Student: The target is a helix-hairpin-helix domain-containing protein from Brachymonas: MSPALGPSVFPDAERERLLALKGVGPAVLLRLEQTGHAPLAALVGADPVEIVAEIADLMRSSCWKNNPHAIRAIGSAIDLANLQHEEGQA

The starting nanobody, numbered sequentially along its chain, is: QVQLAESGGGLVQAGGSLRLSCAASGRDVEWRRMGWFRQAPGKERDFVAGIDVRDGSTYYADSVKGRFTITRDNYKNTLYLQMDSLKPEDTAVYYCKGSYRRIDTGSVGFVWGQGTLVTVSS

Structure prediction before any mutation:
Amino acid sequence: MSPALGPSVFPDAERERLLALKGVGPAVLLRLEQTGHAPLAALVGADPVEIVAEIADLMRSSCWKNNPHAIRAIGSAIDLANLQHEEGQA
Amino acid sequence: QVQLAESGGGLVQAGGSLRLSCAASGRDVEWRRMGWFRQAPGKERDFVAGIDVRDGSTYYADSVKGRFTITRDNYKNTLYLQMDSLKPEDTAVYYCKGSYRRIDTGSVGFVWGQGTLVTVSS
């Protein structure tokens, strides 16, 4: 186990909400966790194009960069994070 | 080559204050988003606070709102976390994270610091 140095993870409640989003599956969640974009609070105000580029860098694959399907999926996760943040501001 | 180095951790009594620093280094990079995370023994790493370097927007976990303040010194390239009204549940190793873009290639990357231990005793 490498608990002290592992990436941040989505709590189960957030994971369930994220997996309900179209195009957001376990692979998308794993990549967000690997690039330090978990939990949802870490996604607030983020730019989906930049996150996809971070993931492309992690995977050493330029084909991921500017991928419209990936951008849309990450954008949906960011929208959820922004909504949760706005609700907490009440 | 691109590195973050945290400092300022230590032992403090509940109700006390502590300021963490995260010195960012790296040639020819533009920092984008930076933040603090923490990990208590046996627990997952939690988000604490974040800042968007370009517009200065800040974001906080609910558990630290009103007690912690994230700031950045553009000249020193240093991220700070001011922690006030500390509680025993704030005990953790605190890590800074920075996302950046390399100026010469446009490549995006991110880096974690090594961590600094904060212990809050009652």
């Amino acid at each position: 186990m490498s608990p002290a140095l592992g990436p941040s993870v989505f709590p189960d409640a957030e994971r369930e909400r994220l997996l309900a989003l179209k195009g957001v599956g376990p692979a998308v969640l794993l990549r967000l966790e690997q690039t330090g974009h978990a939990p949802l609070a870490a996604l607030v105000g983020a730019d989906p194009v930049e996150i996809v580029a971070e993931i492309a860098d992690l995977m050493r694959s330029s084909c991921w960069k500017n991928n419209p399907h990936a951008i849309r999926a990450i954008g949906s996760a960011i929208d959820l994070a922004n909504l949760q943040h706005e609700e907490g501001q009440a | 080559q691109v590195q973050l180095a945290e400092s300022g951790g230590g032992l403090v009594q509940a109700g006390g204050s502590l300021r963490l620093s995260c010195a960012a280094s790296g040639r020819d990079v533009e920092w984008r988003r930076m933040g603090w995370f923490r990990q208590a023994p046996g627990k997952e790493r939690d988000f604490v606070a974040g800042i968007d370097v370009r517009d200065g927007s800040t974001y906080y976990a609910d558990s630290v709102k009103g007690r912690f303040t994230i700031t950045r010194d553009n000249y020193k390239n240093t991220l700070y976390l001011q922690m006030d009204s500390l509680k025993p549940e704030d005990t953790a190793v605190y890590y800074c994270k920075g996302s950046y873009r390399r100026i010469d290639t446009g490549s995006v990357g991110f880096v974690w610091g090594q961590g600094t231990l904060v212990t809050v005793s009652s």

Every structure and binding outcome discussed here is a computational prediction, not a measurement.

What does Y59S+F110D do to the nanobody?

Tutor: Its framework Tyr59 rests against target Val44 and Gly45, and Phe110, in the CDR3 loop, against target Thr35. The pair is predicted to weaken binding greatly, and no reliable complex emerges. Losing aromatic packing may be why, though neither mutation can be singled out.

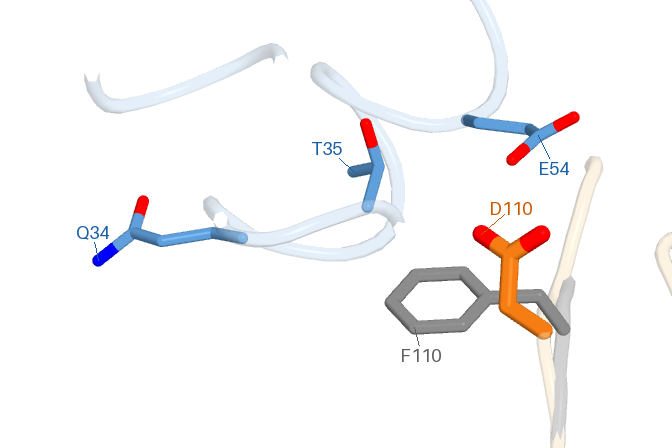
F110D on the starting pose near target Gln34, Thr35 and Glu54, with the old side chain gray, the new one orange and target residues blue. In every panel, a dashed line is a polar contact in that particular model; some don't hold up in repeat predictions, and the text doesn't count them.

Student: What about R54N?

Tutor: Arg54 in CDR2 forms a salt bridge with target Glu50. The mutation is predicted to be neutral. Asn54 makes no lasting contact, so the bridge seems dispensable here. The starting design remains the template, the best so far, on which each new design is built.

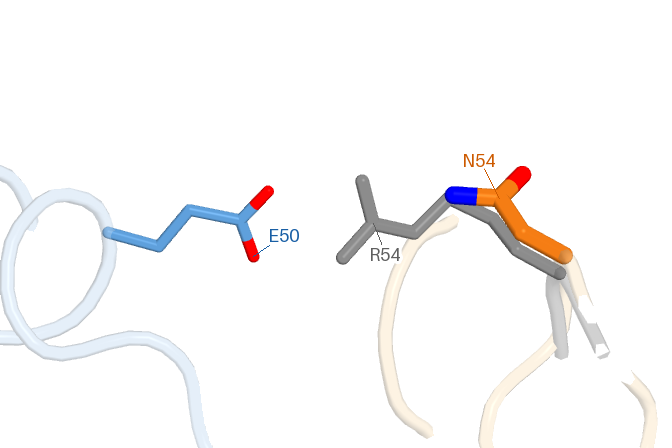
R54N beside target Glu50.

Student: And K97L+V108K?

Tutor: In CDR3, Lys97 hydrogen-bonds to the backbone of target Thr35 and touches Gly36, while Val108 lies against target Ala53 and Glu54. Predicted binding is far weaker, with no dependable placement. Leucine's side chain cannot donate that hydrogen bond, which may matter, but Lys108 could also be responsible.

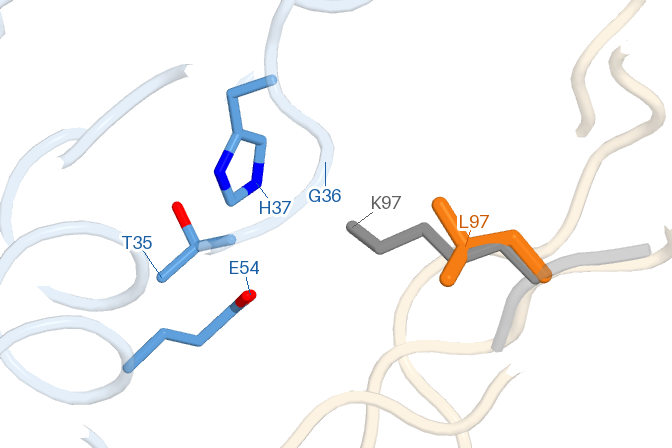
K97L on the template's pose, near target Thr35, Gly36 and His37.

Student: What happens with R32T+R33I in CDR1?

Tutor: Arg32 pairs with target Glu50, and Arg33 hydrogen-bonds to the target backbone at Val44 and Gly45 while touching Ala46. This design is predicted to be strongly deleterious. Its position becomes uncertain, perhaps because short, branched side chains cannot reach those partners.

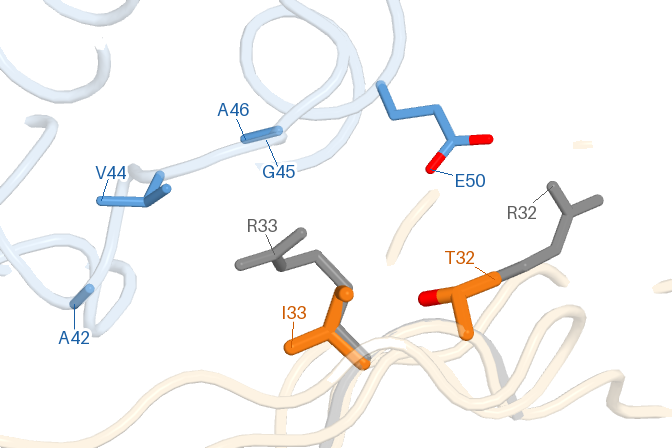
R32T+R33I on the template's pose, near target Val44, Gly45, Ala46 and Glu50.

Student: How does F110L fare?

Tutor: It replaces the ring lying on target Thr35, and predicted binding is about unchanged. The nanobody shifts, bringing Leu110 against target Asp57. Its Arg32 gains packing and its Arg101 a salt bridge, both with target Glu50, while its Arg45, Lys65 and Lys97 lose contacts with target Ser8, Gln89 and Gly36 respectively. Gains and losses may cancel, and the template stays.

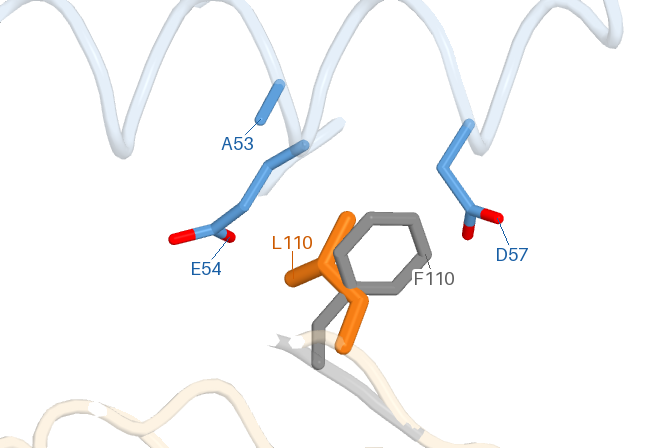
F110L on the new pose, near target Ala53, Glu54 and Asp57.

Student: What about R33L alone?

Tutor: Arg33 is the binder's link to the backbone of target Val44 and Gly45. Leucine there is predicted to weaken binding sharply, leaving no trustworthy arrangement. This single change suggests that the target loop needs hydrogen-bond donors, which a hydrocarbon side chain lacks.

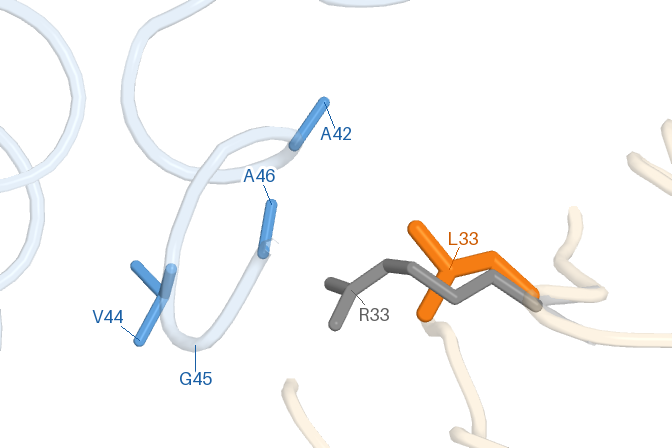
R33L on the template's pose, near target Ala42, Val44, Gly45 and Ala46.

Student: And S107A+V108H?

Tutor: In CDR3, Ser107 has no stable partner, and Val108 touches target Ala53 and Glu54. The pair is predicted to strengthen binding and becomes the template. Ala107 also lacks a steady contact, while His108 lies against target Glu50 and Ala53. A larger, polar ring plausibly suits this acidic helix, although the two mutations are not tested separately.

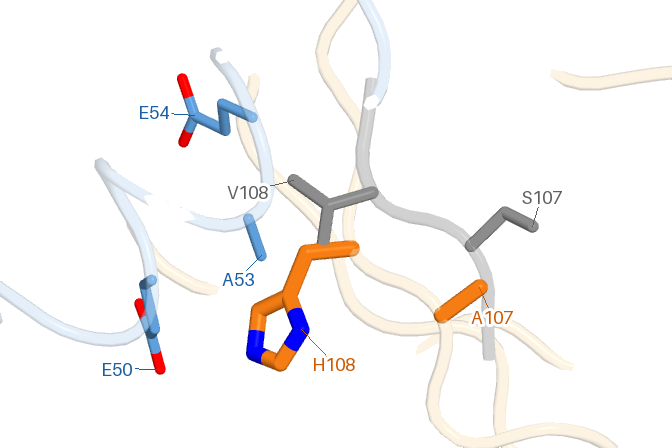
S107A+V108H near target Glu50, Ala53 and Glu54.

Student: What does R32Y do?

Tutor: The binder's Arg32 both leans on target Glu50 and forms a salt bridge with it. Tyrosine is predicted to be beneficial and is carried forward. It keeps the packing and adds a hydrogen bond to target Glu54, so engaging both glutamates may outweigh one charge pair.

Elsewhere, binder Phe37 gains contact with target Ser8, and binder Arg45 makes a backbone-to-backbone hydrogen bond with target Pro7. The binder loses Arg33's bond to target Gly45 and the packing of Arg45 and Tyr95 on target Leu5.

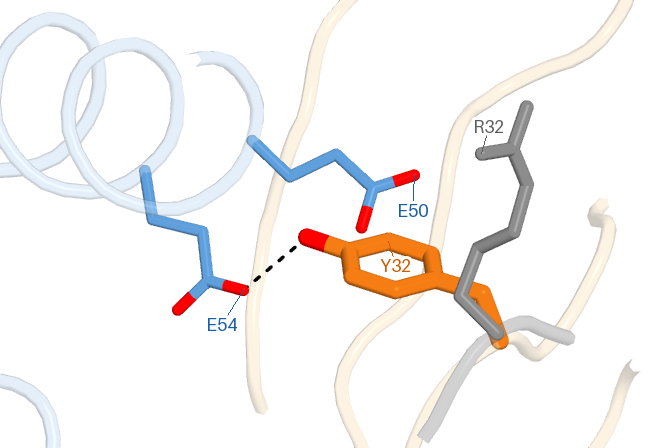
R32Y beside target Glu50 and Glu54.

Student: How about R54Y+Y59W?

Tutor: Binder Arg54 bridges to target Glu50, and binder Tyr59 touches target Val44. Much weaker binding is predicted, without a well-defined complex. Since Arg54 is replaceable in the starting design, tryptophan's bulk is a suspect, but tyrosine at 54 might fit poorly too.

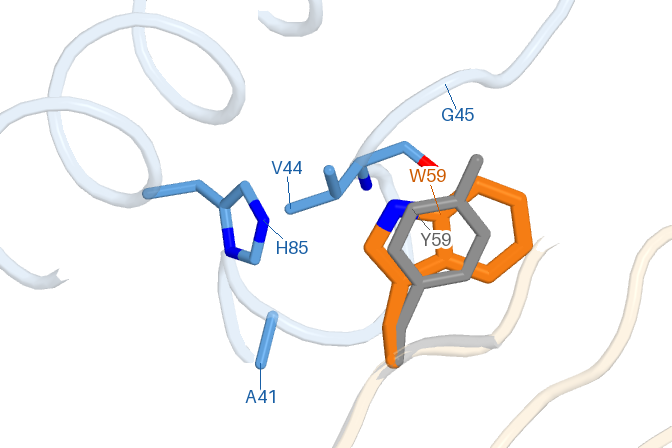
Y59W on the template's pose, near target Ala41, Val44, Gly45 and His85.

Student: And S99D?

Tutor: Ser99 in CDR3 hydrogen-bonds to target Glu54. Aspartate is predicted to be highly deleterious, and no reliable contacts can be read. Repulsion between neighboring carboxylates may contribute in this template.

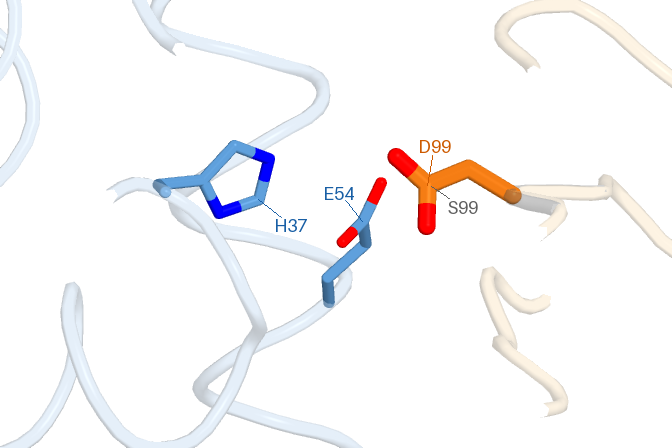
S99D on the template's pose, near target His37 and Glu54.

Student: What about D52N+S99D?

Tutor: Asp52 in CDR2 only grazes target Gly45, and binder Ser99 has its bond to target Glu54. Together the mutations are predicted to strengthen binding, and both enter the template. Asn52 still just brushes target Gly45. Asp99 hydrogen-bonds to target His37 and sits against Glu54 despite their like charges.

So D52N turns a damaging mutation into part of a favorable pair, which its own contacts do not explain. Removing one negative charge may offset adding another against an acidic surface.

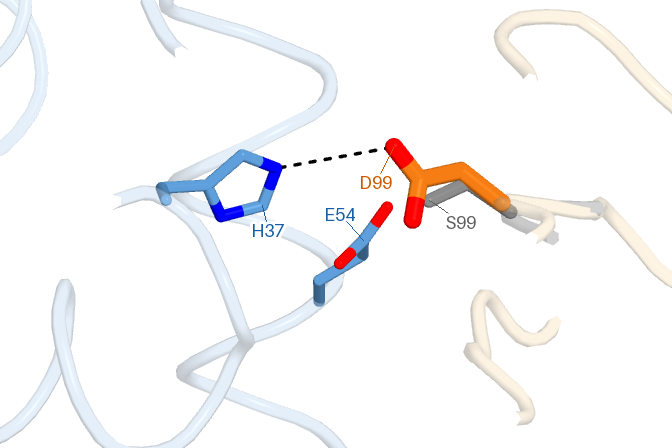
S99D, within D52N+S99D, near target His37 and Glu54.

Student: What comes of R54N+R102N?

Tutor: Binder Arg54 pairs with target Glu50, while Arg102 in CDR3 has no persistent contact. Predicted binding falls steeply, and the docking is unresolved. R54N is neutral in the starting design, so losing two positive charges may be too much, or this template may depend more on Arg54.

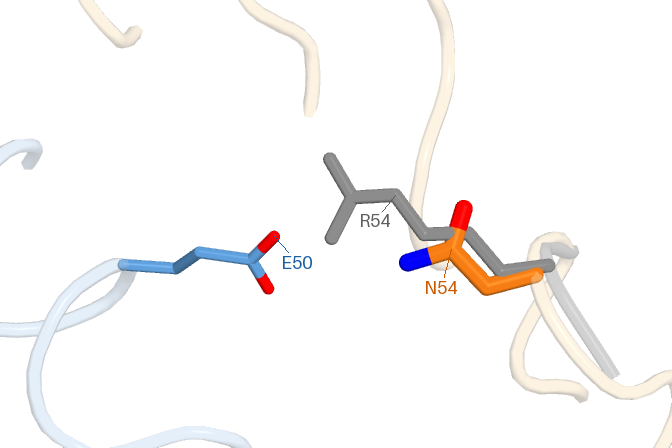
R54N on the template's pose, beside target Glu50.

Student: And Y32Q+A107G?

Tutor: Binder Tyr32 engages target Glu50 and Glu54, and binder Ala107 skims target Asp57. The design is predicted to weaken binding severely, with no clear bound arrangement. Glutamine lacks the ring's packing surface and glycine may loosen CDR3, so either could contribute.

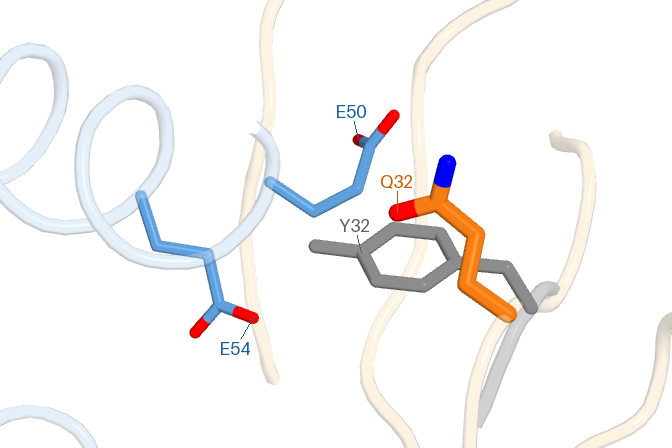
Y32Q beside target Glu50 and Glu54.

Student: How does Y32M+D99N compare?

Tutor: It changes the tyrosine contacting those two target glutamates and the aspartate bonded to target His37. The prediction is strongly deleterious, and the complex is uncertain. Any relief of charge repulsion apparently fails to make up for losing the tyrosine or altering the histidine's partner.

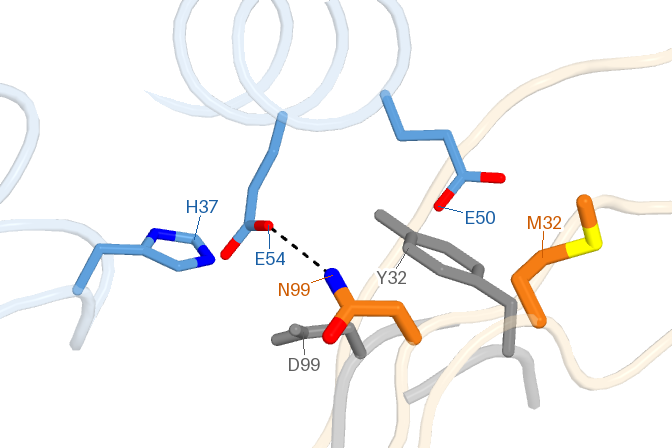
Y32M+D99N near target His37, Glu50 and Glu54.

Student: What about D28T?

Tutor: Asp28 in CDR1 has no regular contact with the target. The mutation is predicted to be neutral and is not kept. Threonine finds no partner either, probably because the position lies outside the interface.

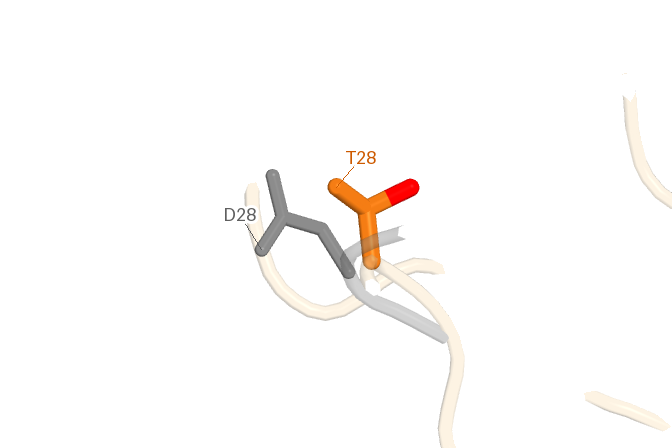
D28T, with no target residue close enough to show.

Student: And Y32P+F110Y?

Tutor: Binder Tyr32 meets target Glu50 and Glu54, and binder Phe110 rests on target Thr35. Binding is predicted to weaken greatly, with no credible placement. Proline removes the aromatic ring and may distort CDR1, while the added hydroxyl at 110 could be hard to accommodate.

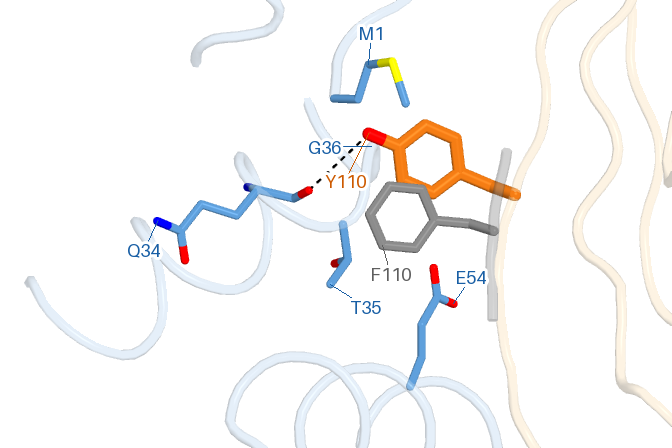
F110Y near target Gln34, Thr35, Gly36 and Glu54.

Student: What does G109S+F110N do?

Tutor: In CDR3, Gly109 lightly touches target Glu54, and Phe110 covers target Thr35. This pair is predicted to be very deleterious, and no settled complex results. Serine may crowd the loop, or asparagine may give up useful hydrophobic packing.

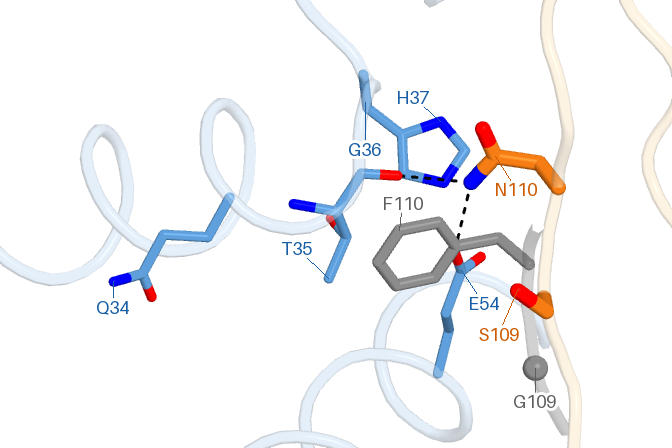
G109S+F110N near target Thr35, Gly36, His37 and Glu54.

Student: Which design is best overall?

Tutor: The one carrying R32Y+D52N+S99D+S107A+V108H, which has a confidently modelled interface and is predicted to bind far better than the start: QVQLAESGGGLVQAGGSLRLSCAASGRDVEWYRMGWFRQAPGKERDFVAGINVRDGSTYYADSVKGRFTITRDNYKNTLYLQMDSLKPEDTAVYYCKGDYRRIDTGAHGFVWGQGTLVTVSS

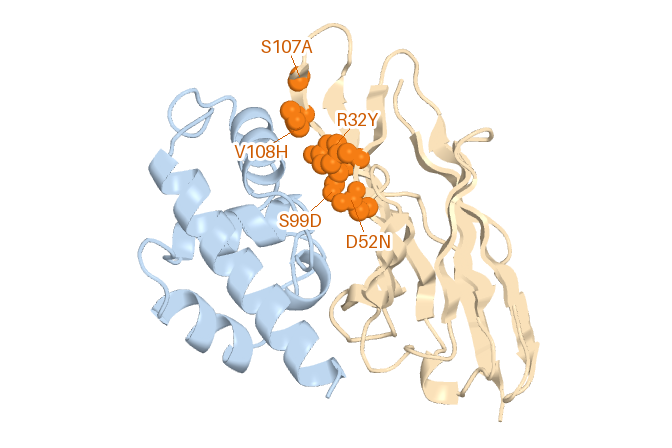
The final complex, with the target pale blue, the binder pale orange and side chains that differ from the start as orange spheres.

Student: What does this target want from a binder?

Tutor: Along the target's acidic helix, at Glu50, Glu54 and Asp57, the predictions favor polar rings: the binder's Tyr32, and His108 as introduced with Ala107. Target loop backbone appears to want a long hydrogen-bond donor, supplied by binder Arg33 at target Ala42, Val44 and Gly45. Binder Lys97 plays a similar part at target Thr35, though it is never mutated alone. Binder Asp99 reaches target His37, but is favored only alongside Asn52.

Aromatic residues supply packing, with binder Phe37, Phe47 and Tyr59 along the target stretch from Pro39 to Val44, and binder Phe110 on target Thr35. Leucine is tolerated at 110 in the starting design.

The predictions argue against leucine at binder position 33 and against Asp99 on its own. With less certainty, since these changes come in pairs, they also disfavor replacing Tyr32 or Tyr59, making position 110 polar, and removing Arg54 and Arg102 together.